We begin with an antibody Fv modelled against a TRASH domain-containing protein from the Bacteroidota/Chlorobiota group. All structures and binding effects here come from a prediction model, not from laboratory measurement.

The target: MEVKPLNTVCPVMGNEVDPEGPTIEYNGKVYGFCCPKCAGKFESDPEKYSKNLSEDGTKFLTEIK

The starting design: VH: EVQLVQSGAEVKKPGSSVKVSCKASGGSFRNDDISWVRQAPGQGLEWMGVIYLELDIDDYAQKFQGRVTITADESTSTAYMELSSLRSEDTAVYYCARGSDYYNNDALHYWGQGTLVTVSS VL: NFMLTQPHSVSESPGKTVTISCTRSSGSISKYYVQWYQQRPGSAPTTVIYRNDQRPSGVPDRFSGSIDSSSNSASLTISGLKTEDEADYYCQSILLGSLQLVFGGGTKLTVL

Folding the sequences together gives this model.
Amino acid sequence: MEVKPLNTVCPVMGNEVDPEGPTIEYNGKVYGFCCPKCAGKFESDPEKYSKNLSEDGTKFLTEIK
Amino acid sequence: EVQLVQSGAEVKKPGSSVKVSCKASGGSFRNDDISWVRQAPGQGLEWMGVIYLELDIDDYAQKFQGRVTITADESTSTAYMELSSLRSEDTAVYYCARGSDYYNNDALHYWGQGTLVTVSS
Amino acid sequence: NFMLTQPHSVSESPGKTVTISCTRSSGSISKYYVQWYQQRPGSAPTTVIYRNDQRPSGVPDRFSGSIDSSSNSASLTISGLKTEDEADYYCQSILLGSLQLVFGGGTKLTVL
């Protein structure tokens, strides 16, 4: 069964999600990523990176200074 | 403060190999990727490849696939780029450059001073 | 897989404003963040814009970035030009699904 991620924007770098890329489940949500590096970073600290997305996963929210 | 210090200039003959080192200080070596970018005289920047230690992954530009090897030694916080089968067109300044987890992006925020590699017969 | 095309050179007088374009050959410019680098003669590049329009700490606010979806391009704008801004400027983006970075061909800015 293929589960489509909710997000269209990568929670790590903010680029568009690669539809052929890996996914990770966290807190009942399935996340997609723009590259394998981003998936790995997310997996190591999903709470940190999940906060970078709007609730619907369509916007990258960070104003990291 | 984050710093990247590279090994000194080298003069090489065609057909040989070069290995340039890039010692990182400050920040976290394991958690930031290290890219290698070269610049031939009078030319633009050319991305060669990257290593990311935390996940033990690397990637290379197609142009260099098979000739370039990027490695790292975590115990010395040093990355290496080895380019084999050198040709005169490989004469360039070679930079190591580092992303920053603080910015969560693919920008290369920290750059080494560059290493001139000259390939001549 | 794609190219980023920049003008070869631009020039402008001190105190004025210049804009450097960066046009993406395929795929939408708006889907992938653009970074901009400054390289002064004899020096390594430095980041002046990341994530399309953000400035790293220490970069003056006279440097700004923008995206134009209709022309499929990014722009670096430098206002209040100073002679120290004379440098080469490169845009950069990523190749989807990889760790690969792509640089534009570079633009030489002359401040006359």

Binder residues carry HC or LC, for heavy or light chain, and unmarked residues are the target's. Numbering is sequential along each chain.

The HC loops face the target's lysines, with HC Asp33 pairing with Lys37 and HC Asp101 with Lys41 and Lys48. The LC loops lie along Met13 to Glu16 and reach Cys34 and Phe60. We compare each mutant with the best design so far, which we call the reference.

## HC E54Q

HC Glu54, in CDR-H2, only grazes Ser44. With glutamine there, predicted affinity is lower, and the reference stands. The mutant cannot be placed reliably, and so faint a contact does not explain the loss.

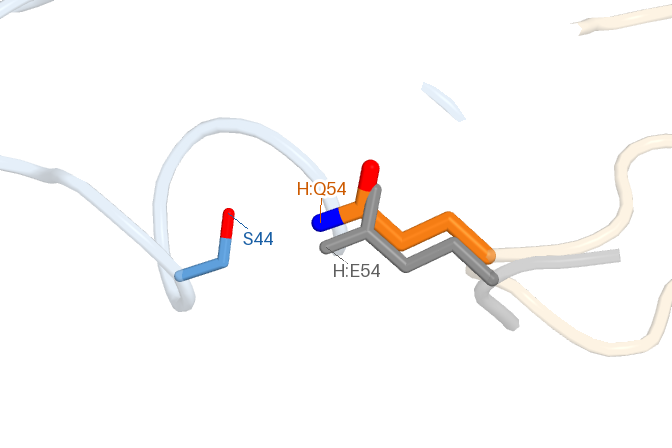
HC E54Q laid onto the reference pose near Ser44, with the old side chain gray, the new one orange and the target blue. Here and below, any dashes link polar atoms that lie close in one sampled model; the description keeps to bonds found in a majority of the models.

## HC I57M and LC L96R

HC Ile57 in CDR-H2 rests on Lys37, and LC Leu96 in CDR-L3 on Asp18 and Cys34. This mutant is predicted to bind more tightly and becomes the reference. The flexible methionine covers Pro36 as well as Lys37, while the arginine stays against Asp18 and forms a salt bridge with Glu16. Either could account for the gain.

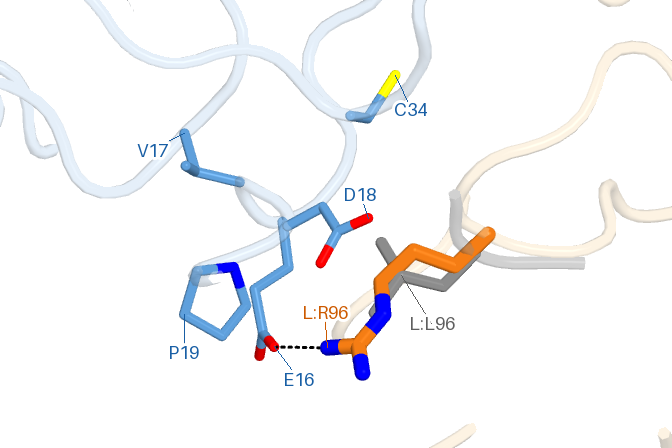
LC L96R with target Glu16, Asp18 and Cys34.

## LC I94L

Also in CDR-L3, LC Ile94 leans on Asn15. With leucine the modelled interaction gets stronger, so we carry it forward. Leucine only brushes Met13, Asn15, Cys34 and Cys35, but LC Tyr32 gains a hydrogen bond to the Glu16 backbone. Moving the side chain's branch point may let its neighbours settle.

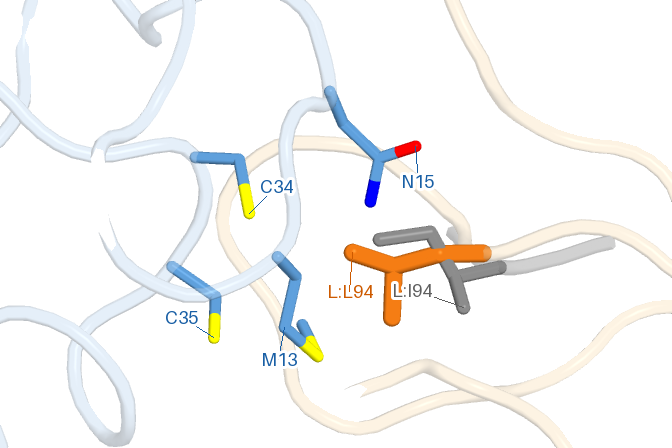
LC I94L among target Met13, Asn15, Cys34 and Cys35.

## HC Y52W and HC Y102W

HC Tyr52 in CDR-H2 lies against Lys37 and Lys41, and HC Tyr102 in CDR-H3 against Ile64. Predicted binding is sharply reduced, and both tyrosines stay. No dependable pose emerges. The larger rings may not fit, though we cannot say which is responsible.

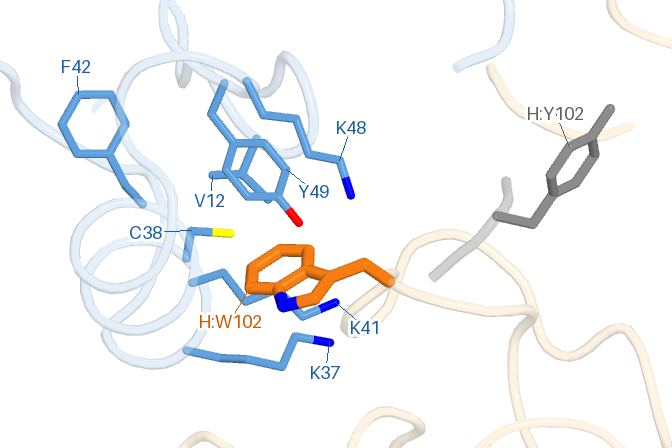
HC Y102W laid onto the reference pose, with target Val12, Lys41 and Tyr49.

## LC G97R and LC S98V

In CDR-L3, LC Gly97 hydrogen-bonds to Cys34, backbone to backbone, and LC Ser98 skims Cys34 to Pro36. Predicted affinity is far lower, so we drop the pair. The model finds no convincing placement. Perhaps this turn needs glycine's flexibility, or lacks room for bulkier side chains.

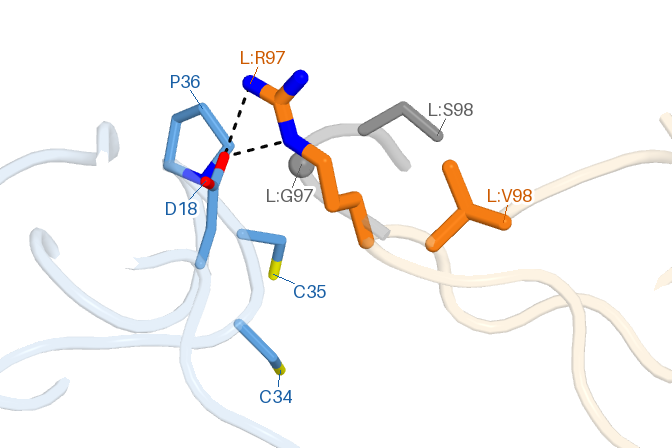
LC G97R and LC S98V beside target Cys34, Cys35 and Pro36.

## HC N104D and LC Y33R

HC Asn104 in CDR-H3 hydrogen-bonds to the Val12 backbone. LC Tyr33 in CDR-L1 covers Met13, Gly14 and Phe60, and its backbone bonds to Asn15. The modelled interaction gets weaker, and the reference holds.

The aspartate finds no lasting partner. The arginine holds Gly14 and Asn15 but gives up Met13 and Phe60, and LC Tyr32 loses its bond to Glu16. Lost aromatic packing plausibly contributes.

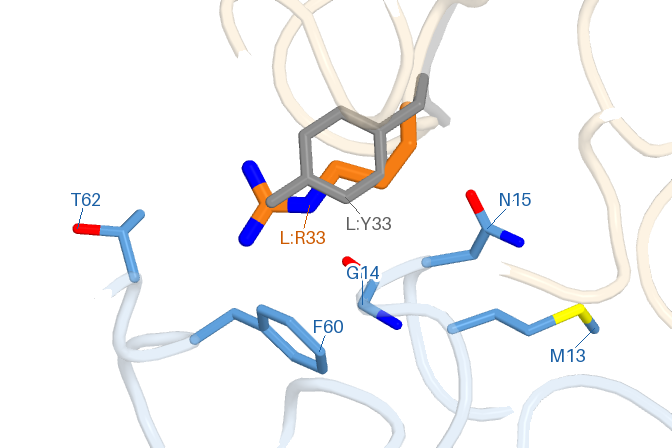
LC Y33R with target Met13, Gly14, Asn15 and Phe60.

## LC K31F and LC S98W

LC Lys31 in CDR-L1 lies along Glu16, making a salt bridge and a backbone hydrogen bond, while LC Ser98 sits lightly by Cys34 to Pro36. This mutant is predicted to bind much more weakly and is set aside. Its pose is uncertain, so crowding by the rings is only a guess.

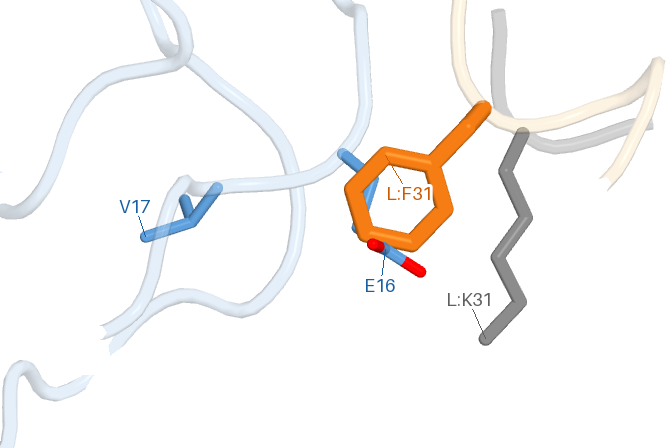
LC K31F laid onto the reference pose beside target Glu16 and Val17.

## HC N105F and LC R51V

HC Asn105 in CDR-H3 just reaches Met13, and LC Arg51 in CDR-L2 rests on Phe60. Predicted binding is greatly reduced, and we keep neither substitution. Yet the phenylalanine meets Val12, Met13 and Lys41, the valine meets Ile64, and HC Tyr52 gains a hydrogen bond to Lys41. Losing arginine against the Phe60 ring may outweigh all this, or the added bulk may cause strain.

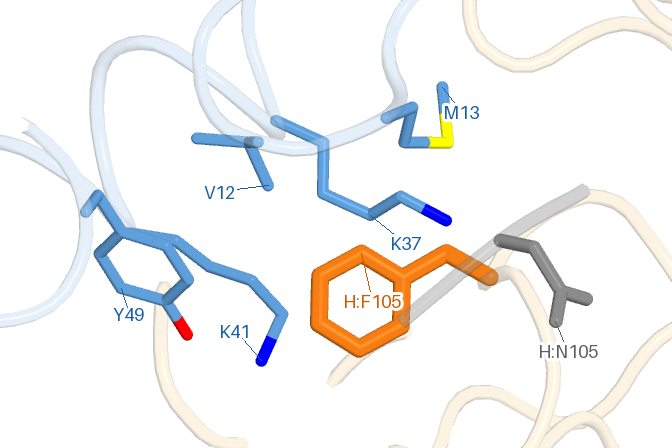
HC N105F with target Val12, Met13 and Lys41.

## HC N104D and LC K31G

Recall that HC Asn104 bonds to the Val12 backbone, and LC Lys31 holds Glu16 through both side chain and backbone. Predicted affinity is higher, giving us a new reference.

This time the aspartate forms a salt bridge with Lys41 and both packs against and hydrogen-bonds to Tyr49. The glycine preserves the backbone bond to Glu16. An acid seems to suit this lysine-rich patch, though its contacts depend on the accompanying substitution.

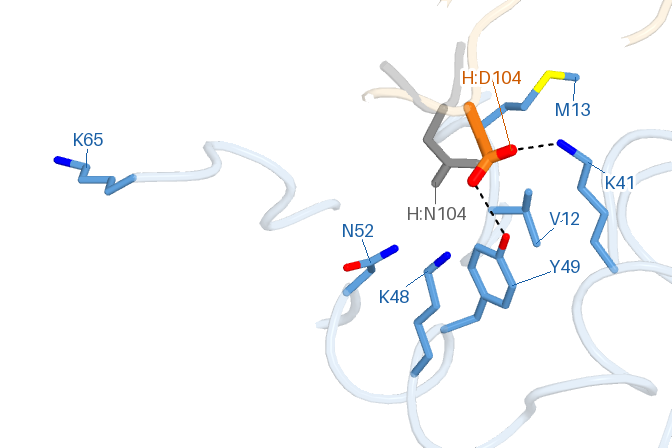
HC N104D with target Val12, Lys41, Lys48 and Tyr49.

## HC Y52W and LC L99W

HC Tyr52 contacts Lys37 and Lys41, and LC Leu99 in CDR-L3 contacts Pro36 and Lys37. The modelled interaction gets much weaker, leaving the reference in place. HC Trp52 keeps the same partners, but LC Trp99 trades Pro36 for Cys35, and HC Met57 also loses Pro36. Uncovering that proline may be costly, although HC Y52W has now featured in both of its mutants' large losses.

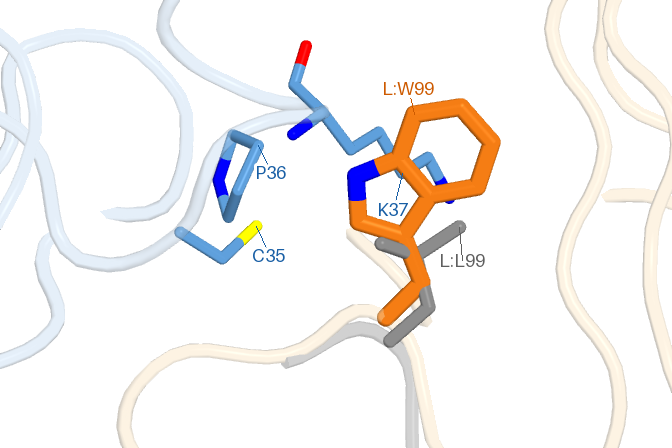
LC L99W against target Cys35, Pro36 and Lys37.

## HC L55D and HC N105T

HC Leu55 in CDR-H2 sits on Gly40, and HC Asn105 grazes Met13. Predicted binding is improved, and both substitutions join the reference. The aspartate only brushes Lys37 and Gly40, the threonine Met13 and Lys37, and LC Tyr32 loses its packing against Cys34. These contacts do not explain the gain.

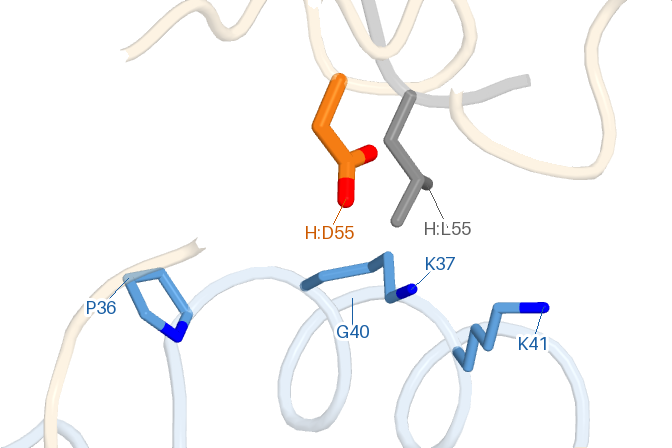
HC L55D near target Lys37, Gly40 and Lys41.

## LC G31K and LC R96L

Now we restore two starting residues. At this point LC Gly31 bonds to the Glu16 backbone, and LC Arg96 rests on Asp18. Predicted affinity is much lower, so glycine and arginine remain. Without a trustworthy pose, we cannot tell which reversal matters, or why.

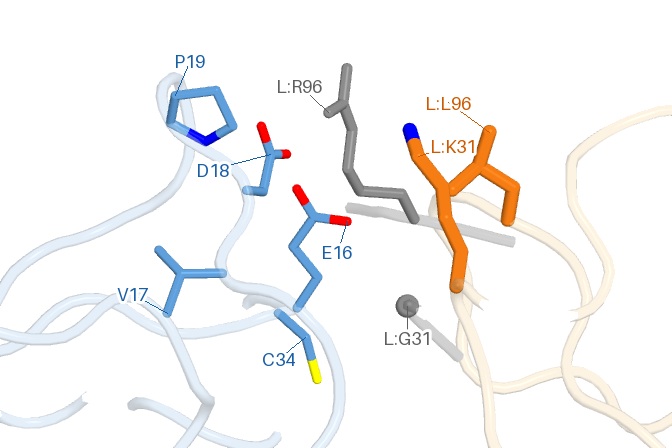
LC R96L and LC G31K with target Glu16, Asp18 and Cys34.

## HC M57D

HC Met57 spans Pro36 and Lys37. With aspartate, the Fv is predicted to bind far more weakly, and methionine stays. The new side chain scarcely reaches Pro36. Even beside a lysine, this position seems to need nonpolar packing against the proline ring and the lysine's carbon chain.

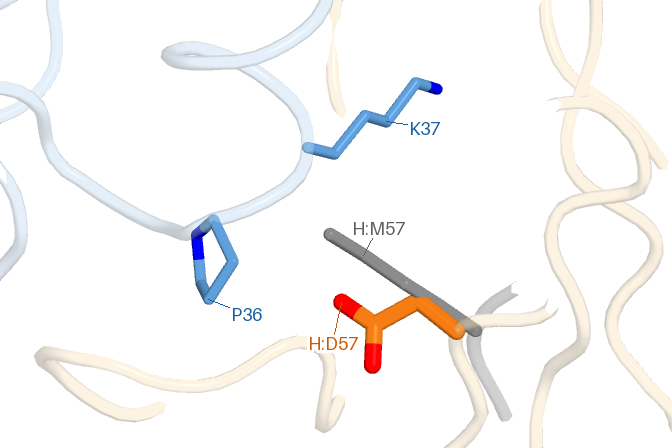
HC M57D beside target Pro36 and Lys37.

## HC D55G

HC Asp55 lightly touches Lys37 and Gly40. Predicted binding is essentially unchanged with glycine, and the reference keeps aspartate. Glycine makes no persistent contact, while LC Tyr32 regains Cys34 and LC Tyr33 loses Met13. The charge here appears dispensable.

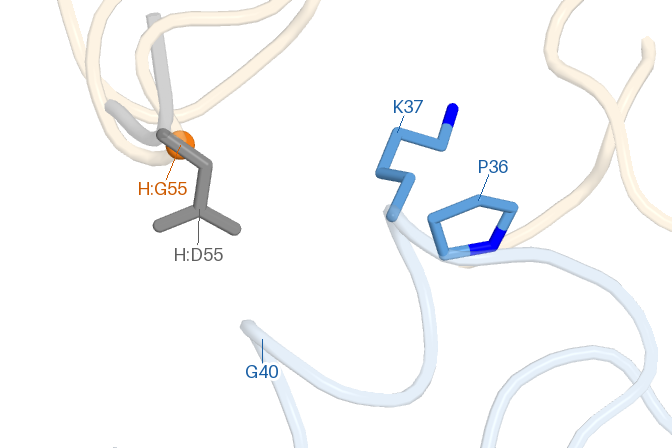
HC D55G near target Pro36, Lys37 and Gly40.

## LC Y33S

LC Tyr33 lies across Met13, Gly14 and Phe60, with its backbone bonded to Asn15. With serine, predicted affinity is lower, so tyrosine stays. Serine keeps that backbone bond and adds a hydrogen bond to Asn15, which apparently cannot repay the lost packing.

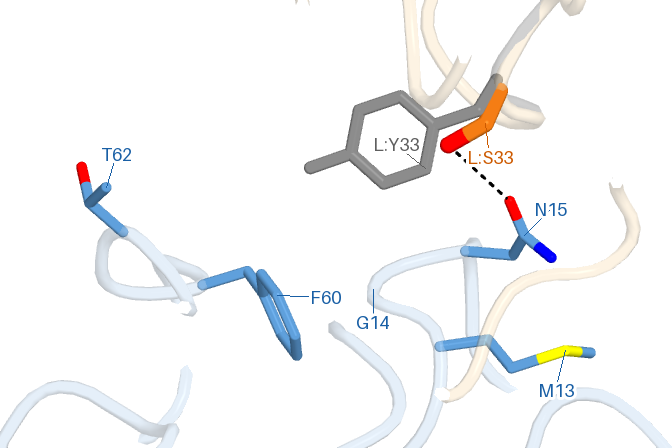
LC Y33S with target Met13, Gly14, Asn15 and Phe60.

## LC Y33N

Here asparagine replaces the same ring over Met13, Gly14 and Phe60. Predicted binding is reduced, and the reference stands. Asparagine hydrogen-bonds to Asn15 and the Met13 backbone. LC Arg51 also bonds to that backbone, and HC Asp104 gains a salt bridge with Lys48 while leaving Val12. Again, polar contacts seem a poor exchange for the ring.

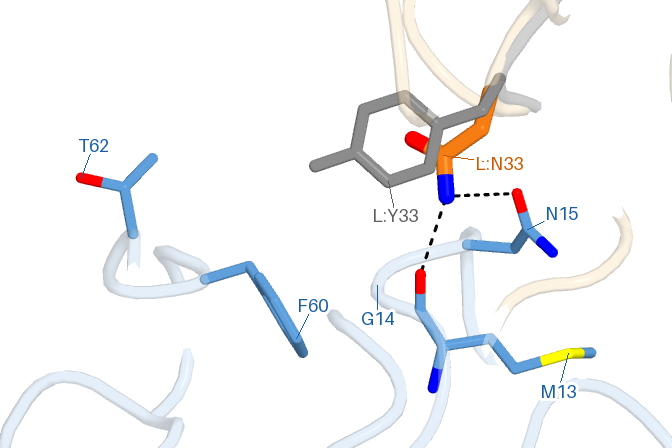
LC Y33N with target Met13, Gly14, Asn15 and Phe60.

## What the target wants

Our best design carries HC L55D, I57M, N104D and N105T, with LC K31G, I94L and L96R. Its predicted affinity is far higher than at the start, and its interface is modelled with confidence.

Its sequence: VH: EVQLVQSGAEVKKPGSSVKVSCKASGGSFRNDDISWVRQAPGQGLEWMGVIYLEDDMDDYAQKFQGRVTITADESTSTAYMELSSLRSEDTAVYYCARGSDYYDTDALHYWGQGTLVTVSS VL: NFMLTQPHSVSESPGKTVTISCTRSSGSISGYYVQWYQQRPGSAPTTVIYRNDQRPSGVPDRFSGSIDSSSNSASLTISGLKTEDEADYYCQSLLRGSLQLVFGGGTKLTVL

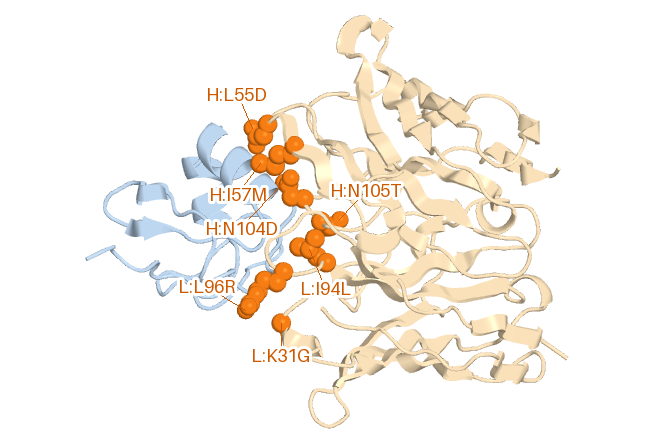
The whole final complex, with the target pale blue, the binder pale orange and side chains that differ from the start as orange spheres.

The predictions favor an aromatic ring at LC 33 over Met13, Gly14 and Phe60, and nonpolar side chains at HC 57 and LC 99 around Pro36 and Lys37. They favor leucine over isoleucine at LC 94. The preferred interface also pairs acids at HC 33 and HC 104 with Lys37 and Lys41, and lays arginines at LC 51 and LC 96 on Phe60 and Asp18. Glycines at LC 31 and LC 97 bond to the backbones of Glu16 and Cys34. None of these acids, arginines or glycines is tested alone.

The predictions argue against aspartate at HC 57 and against trading the LC Tyr33 ring for polar contacts. More tentatively, since the evidence comes from paired substitutions, they disfavor added bulk at HC 52, 102 and 105 and along LC 97 to 99.